Mutational analysis of a minibinder against a Mucilaginibacter response regulator receiver domain-containing protein

Target sequence: MFRLLFIDDSKLDHIILDKLIAGIEGFKPVSHSYDGEDALKSLTDNPADCPDVIFLDIRMPRFDGWDFLEGFRDLYPALPVKPLLYVFSSSIDPTDRERALSYSYVTGFFSKPVSRPVLDLVLAACVERSKT

Starting binder sequence: PTPEEALERVKEAMRKVKELWKKKGLRPSEVSEALFEVFEAFGDSELETRYLAIMSQRILSREPETDEELDKLFDEVEAMSVEEVEEIIRRLQ

Predicted starting complex, target first:
């Protein structure tokens, strides 16, 4: 069972993800963070607790997903196990996709809302990684 | 359920959201609270969850500031067809 951390300030987005994940074997219950700065601090303080997958919303107040990605750059080399990180955006701005994928530790970029085909793709990536 | 059945069930839930929004006197910016309350308890299939996600995003992404704007958004989601929702889903892939 894979651990997924969802970083998004929207309570509704969190319950939508919970509902979608409940129909999928292979994931543990989603870990929820409503604040990107708190999530980054928690991972920094306890790097061994890093999840298998991170879903990161870009648009969050005060400390956005870009801020998270900048801070995660310093943390990533020190993580004992490297998570798959997927960025999610409600924006259809193609420069956001290019920017997100410029970070070497970003695995993918998808539009919100999170969808079942995306979750199936992510689960398959987790399974494939676990074989190595 | 069929796509038509799933969409209609989600529309029924959206009507409850609108009713709750009005009953509680929530501001348009607080509509996410009514959405959360109704859909937290929503025992839905995977297909219904997908449609819920699309329709909720239609409302929330517009950041309505007036009751009139939000009323129109509720009308928009009520009018959505299976074909329209499925097209949006296809674009997300």

The site on the target combines a helical face, where L12, I15, I16 and L20 lie among K11 and K19, with a segment running from F110 through P113 to R116, P117 and L121. The 93-residue binder meets it mainly through helices 2 and 3 and its C-terminal end. All structures and outcomes here are computed predictions, not measurements. Mutations are always in the binder, and each candidate is compared with the baseline, the best design up to that point.

With L92->W, the binder is predicted to engage the target less readily. In the starting design, L92 on helix 5 rests against target S111 and P113, whereas the tryptophan candidate cannot be placed reliably. The indole may be too bulky for this spot, and leucine stays.

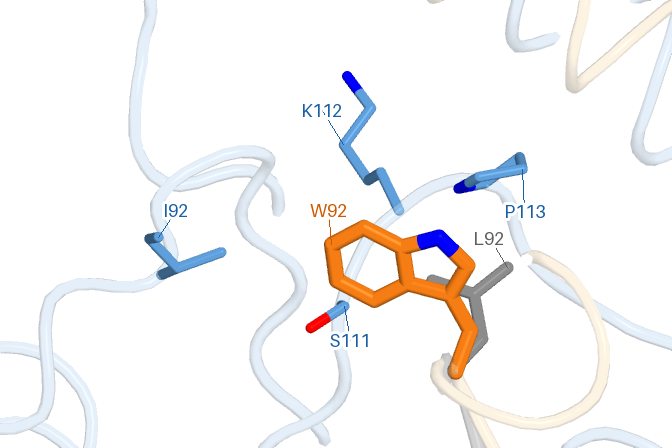
L92->W beside target I92, S111, K112 and P113, with the old side chain in gray, the new one in orange and target residues in blue. In every panel, a dashed line is a polar contact in that particular model; a bond that most other predictions lack is treated as absent in the text.

Checked in silico, R15->K + F42->V looks like a downgrade and is dropped. Binder R15 on helix 1 has no lasting target contact, while F42 on helix 2 hydrogen-bonds through its backbone to target K19. The new complex is uncertain. Valine could disturb that backbone, since it favors helices poorly, but the two mutations are not separated.

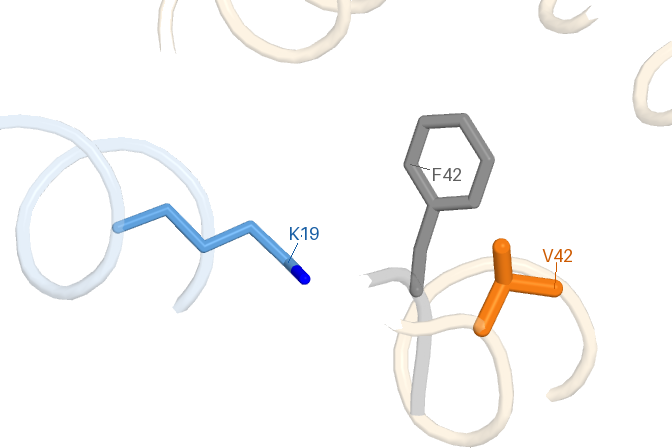
F42->V beside target K19.

In the computational screen, F36->V is predicted to strengthen binding. On helix 2, F36 contacts target K11 and I15; valine keeps both and adds target L12. The smaller hydrophobic group plausibly lets the helices fit together more closely. V36 enters the baseline.

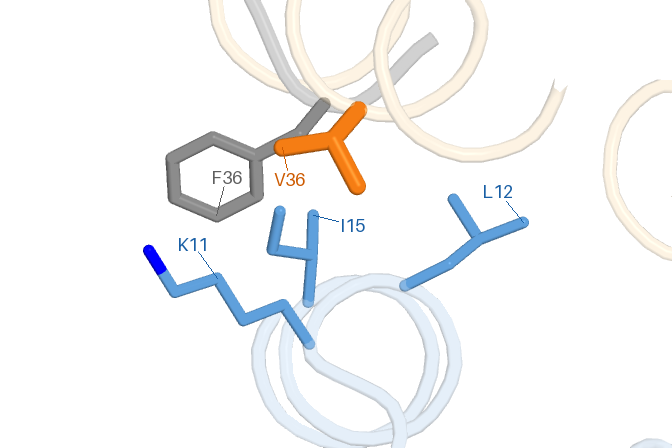
F36->V with target K11, L12 and I15.

The modelled interface after F39->R + E46->V is far less stable, and neither mutation is kept. F39 on helix 2 only grazes target I15 and K19, and E46 on helix 3 forms a salt bridge with target R116. No dependable binding arrangement emerges for the candidate. Placing a positive charge near target K19, removing the salt bridge, or both could be responsible.

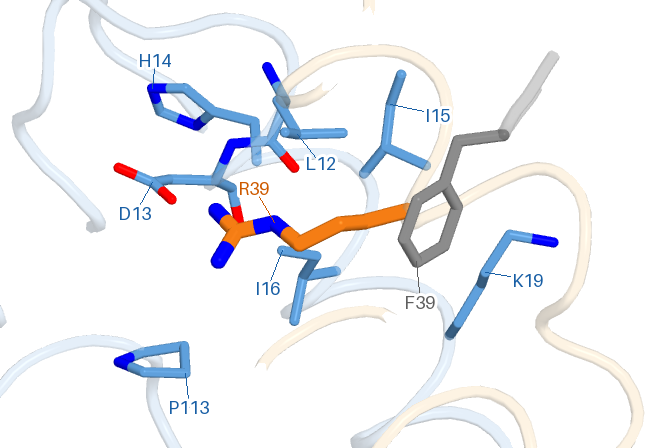
F39->R, overlaid on the baseline pose, with target residues including I15, I16 and K19.

For F42->M + A53->F, the predicted binding outlook is negative, so the baseline stands. M42 retains the backbone hydrogen bond to target K19. On helix 3, F53 keeps alanine's contacts with target I16 and P113 and adds K112. Nearby, binder G43 gains a backbone hydrogen bond to target K19, and E46 trades its salt bridge for contact with target L20 and a hydrogen bond to the R116 backbone. Binder T49 loses target K19, and Q57 loses target P113. This rearrangement suggests that the ring displaces helix 3, although methionine may contribute.

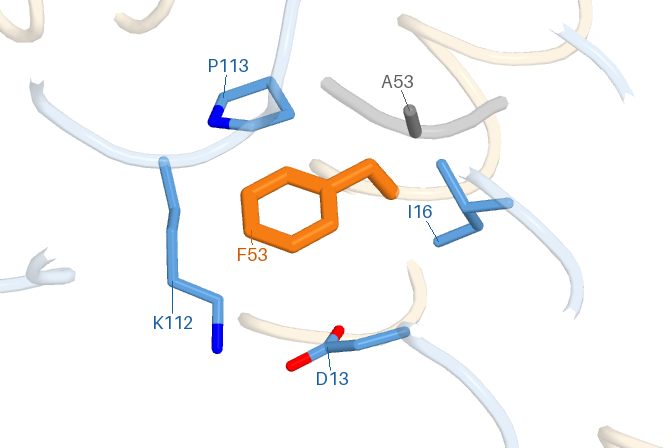
A53->F with target D13, I16, K112 and P113.

With V36->A + R50->Q, the complex is expected to strengthen, and both mutations carry forward. A36 holds target K11 and L12 but gives up I15. On helix 3, R50 merely brushes target L20, whereas Q50 lies against target S115. A neutral amide may suit the neighborhood of target R116 better than another positive charge, though this pair alone cannot assign the credit.

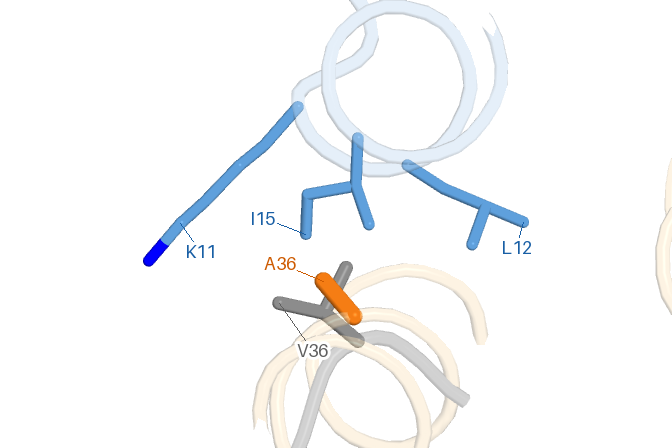
V36->A with target K11, L12 and I15.

Carrying T49->Y + E63->W, the binder is predicted to engage the target much less readily, and the pair is rejected. T49 on helix 3 touches target K19 and L20, but tyrosine keeps only K19. In a binder loop, W63 replaces the salt bridge to target R59 with simple packing. Binder F39 loses a backbone hydrogen bond to target K19 and D44 its packing there, while L92 gains target S115. Crowding at 49 and the lost charge pair are both plausible causes.

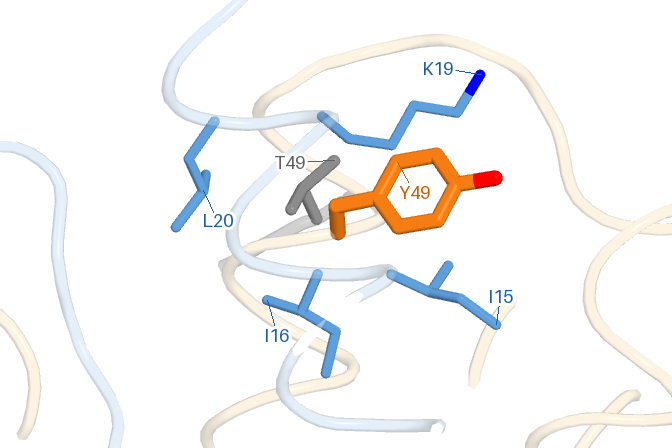
T49->Y with target I15, I16, K19 and L20.

Evaluated in silico, D44->A makes little difference, and D44 is retained. This loop aspartate lies against target K19 and forms a salt bridge with it, while alanine hardly reaches it. Binder F39 loses its backbone hydrogen bond to that lysine, and I89 gains target P117. The salt bridge appears dispensable, or its loss is offset.

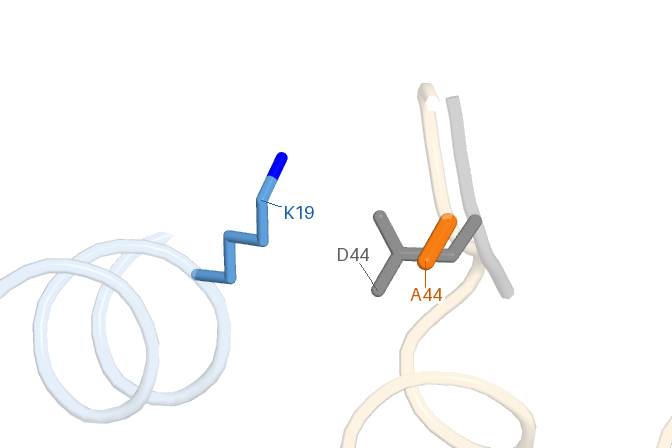
D44->A beside target K19.

T49->K + Q57->L is predicted to weaken binding greatly and is set aside. In the baseline, T49 meets target K19 and L20, and Q57, further along helix 3, meets target K112 and P113. The candidate has no trustworthy placement. K49 may repel target K19, and leucine removes a polar group beside target K112, but neither effect is isolated.

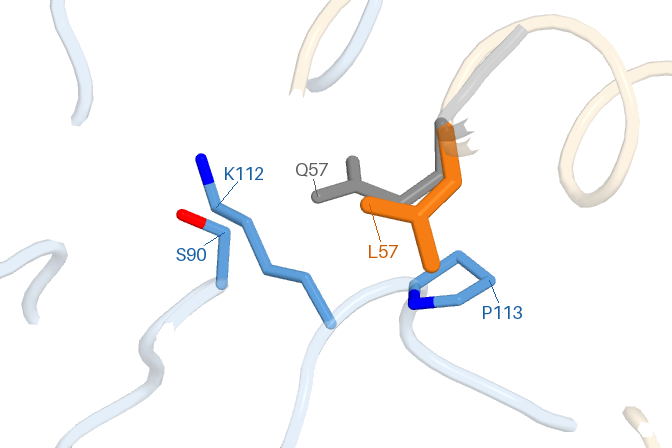
Q57->L, overlaid on the baseline pose, with target S90, K112 and P113.

After Q50->R + L92->R, the computed interface is less stable, and the baseline is unchanged. Q50 touches target S115, whereas R50 finds no consistent partner. R92 keeps leucine's contact with target P113 and adds a hydrogen bond to the K112 backbone, while binder E46 loses its packing against target R116. Two added positive charges may be unwelcome beside this basic segment.

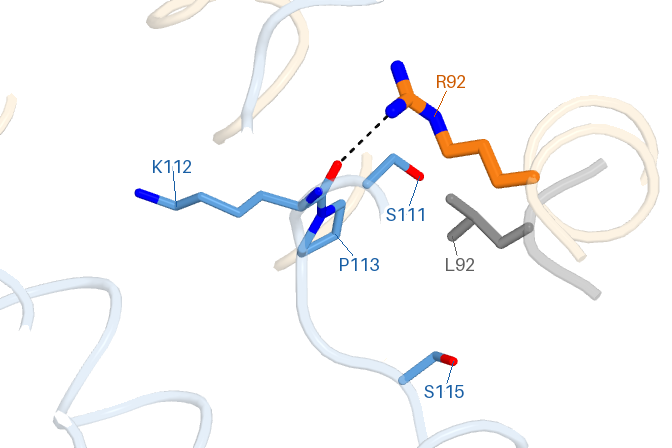
L92->R with target S111, K112, P113 and S115.

The predicted outlook for A53->M is strongly negative, so alanine stays. Methionine preserves the contacts with target I16 and P113 and extends to L20, but binder Q57 loses target K112. The longer side chain probably props helix 3 away from the surface despite its extra contact.

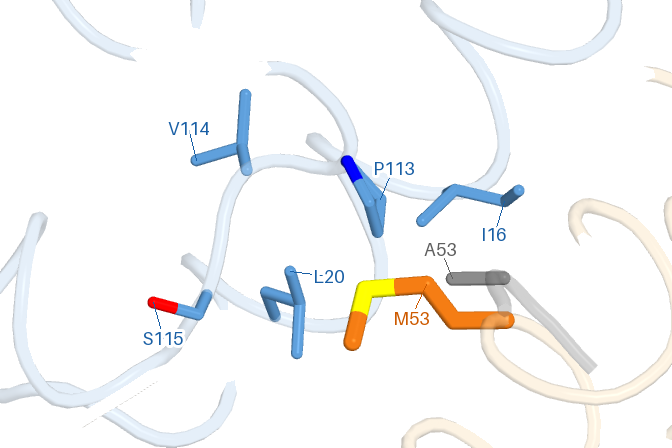
A53->M with target I16, L20, P113, V114 and S115.

Owing to A53->L, the modelled complex weakens sharply, and this candidate is also discarded. Leucine touches target I16 and P113, as alanine does, and Q57 again loses target K112. The repeated loss suggests that limited room matters more here than added hydrophobicity.

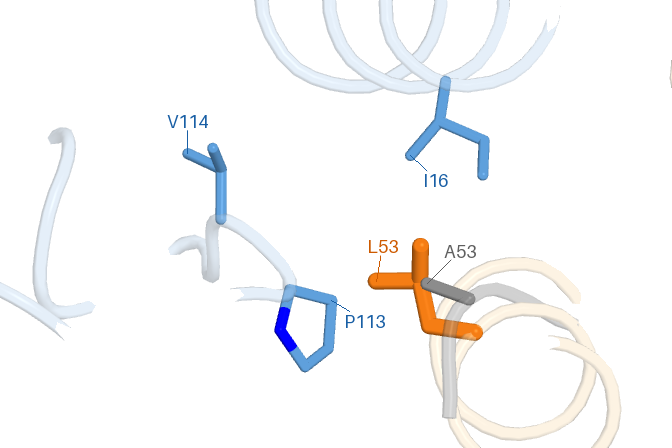
A53->L with target I16, P113 and V114.

With A36->V, the binder is predicted to engage the target more readily, and valine returns to the baseline. It recovers target I15 alongside K11 and L12. Binder Q50 also gains a hydrogen bond to the backbone of target V114, and I89 reaches target P117. Since valine outperforms alanine here, the earlier gain from V36->A + R50->Q is best attributed to glutamine.

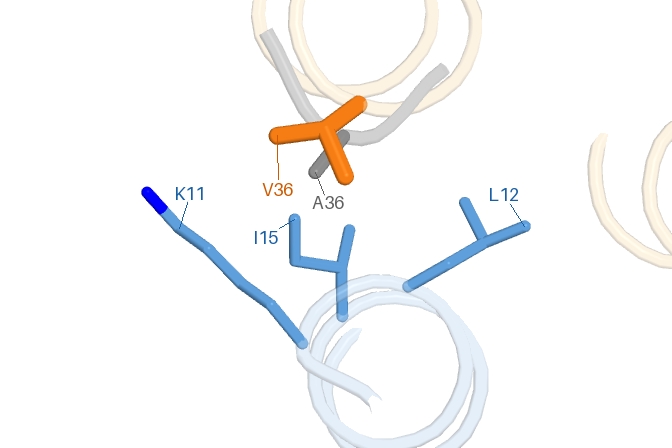
A36->V with target K11, L12 and I15.

Checked in silico, L52->F + Q93->I looks like an upgrade, and both are adopted. L52 on helix 3 has no persistent contact, while F52 just reaches target L12. At the C terminus, Q93 contacts target P117 and L121, and I93 contacts only P117 in this model. Isoleucine may suit that nonpolar patch better, but the contacts do not clearly explain the gain or identify its source.

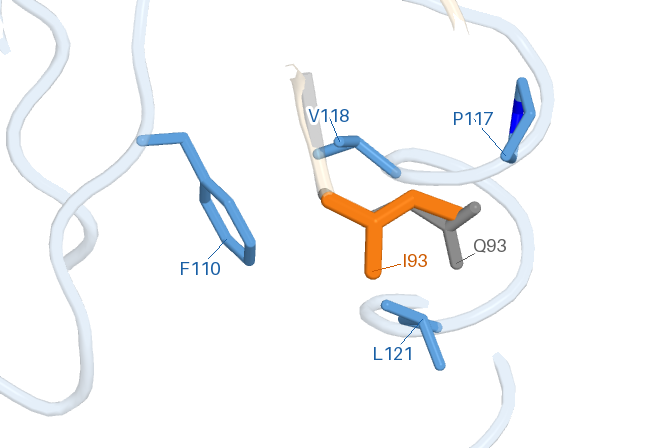
Q93->I with target F110, P117, V118 and L121.

In the screen, D44->F is predicted to strengthen binding and joins the baseline. The salt bridge to target K19 gives way to a hydrogen bond from the F44 backbone. Binder F39 and F42 lose their backbone bonds to that lysine, F39 loses target L12, and T49 gains target I16. A backbone bond needs no aromatic ring, so the benefit may be indirect, perhaps through the shape of the loop.

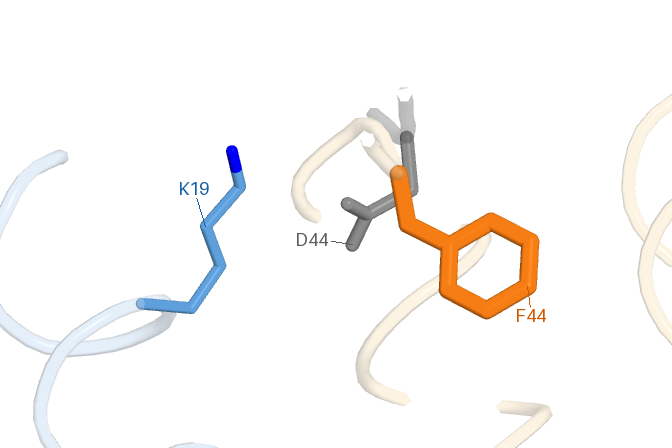
D44->F beside target K19.

The modelled interface after A53->V is far less stable, and alanine is kept. Valine still touches target I16 and P113, but binder T49 loses target I16, and Q50 loses both target S115 and a hydrogen bond to the R116 backbone. Even this modest, branched enlargement seems to unseat its neighbors on helix 3.

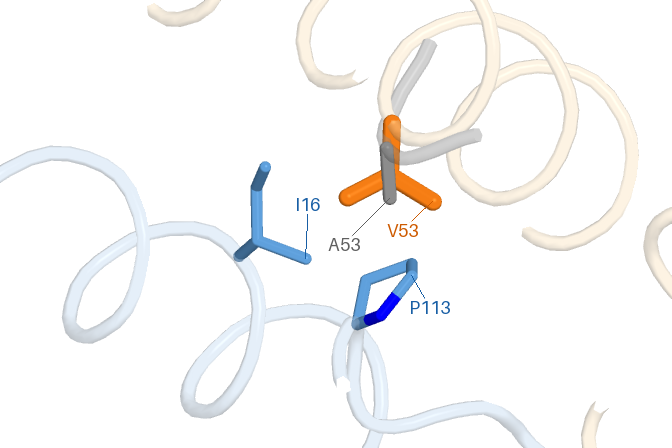
A53->V with target I16 and P113.

For E46->Y + F52->S, the predicted outlook is strongly negative, and neither is retained. Y46 exchanges the salt bridge with target R116 for a hydrogen bond and lies against target L20, G23 and R116. S52 loses phenylalanine's light contacts with target L12 and I16, and binder F39 shifts from target I15, I16 and K19 to L12. Either the lost charge pair or weaker hydrophobic support for F39 could account for the result.

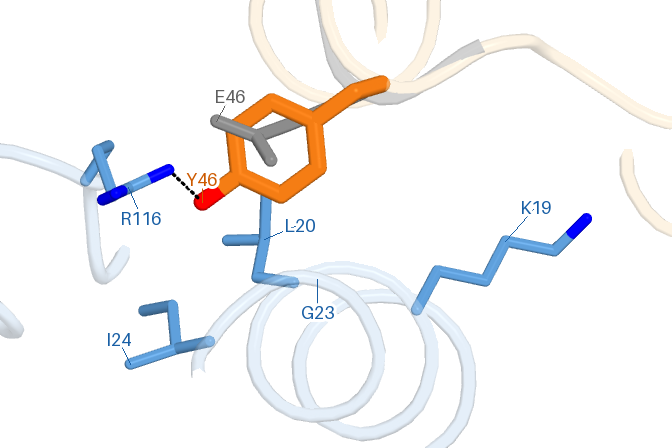
E46->Y with target K19, L20, G23, I24 and R116.

With E40->W + T49->Q, the complex is expected to weaken greatly, so the baseline holds. Beforehand, E40 on helix 2 touches target I15, and T49 sits among target I16, K19 and L20; afterwards, the binder cannot be positioned with confidence. As with tyrosine and lysine, a larger residue at 49 may fit poorly, although the tryptophan could equally be responsible.

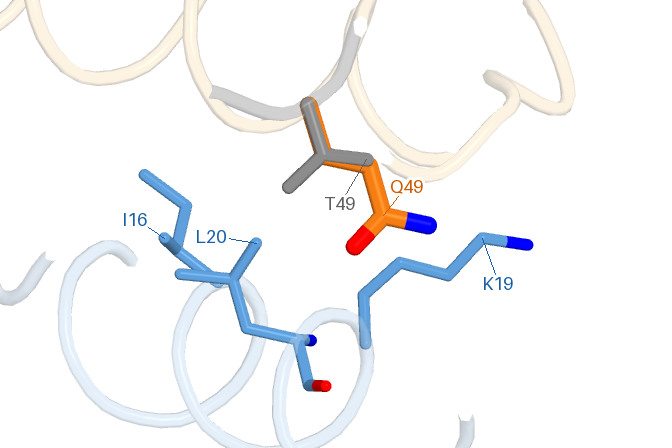
T49->Q, overlaid on the baseline pose, with target I16, K19 and L20.

The best design overall carries F36->V + D44->F + R50->Q + L52->F + Q93->I. It is predicted to be far better than the start, and its interface is modelled with confidence.

Final binder sequence: PTPEEALERVKEAMRKVKELWKKKGLRPSEVSEALVEVFEAFGFSELETQYFAIMSQRILSREPETDEELDKLFDEVEAMSVEEVEEIIRRLI

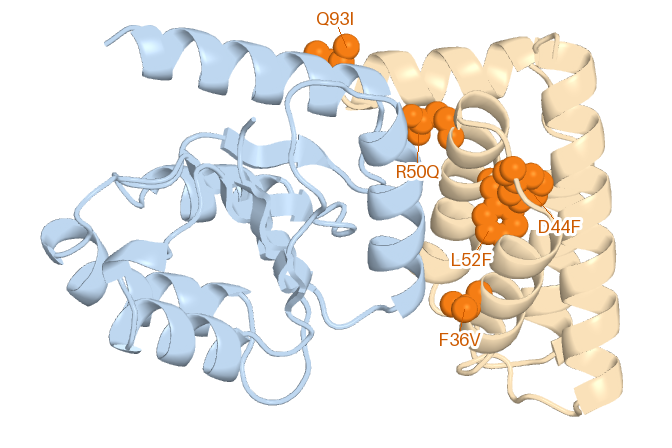
The final complex, with the target in pale blue, the binder in pale orange and side chains that differ from the start as orange spheres.

The predictions favor a binder that covers the target's hydrophobic helical face with closely fitting side chains. On helix 2, L35, V36 and F39 together cover target L12, I15 and I16, with valine preferred at 36 over phenylalanine or alanine. On helix 3, they favor alanine at 53 against target I16 and P113, and neutral glutamine over arginine at 50 beside target S115. Phenylalanine is preferred at 44, where the backbone meets target K19, and hydrophobic F52 and I93 are favored as a pair. Aliphatic I89, L92 and I93 cover the patch around target P113, P117 and L121.

The predictions also support keeping compact T49, polar Q57, and acidic E46 and E63 opposite target R116 and R59, although these positions change only in paired mutations. The clearest thing to avoid is a larger side chain at 53. Tryptophan at 92 is also disfavored, as are the candidates that add positive charge near target K19, K112 or R116.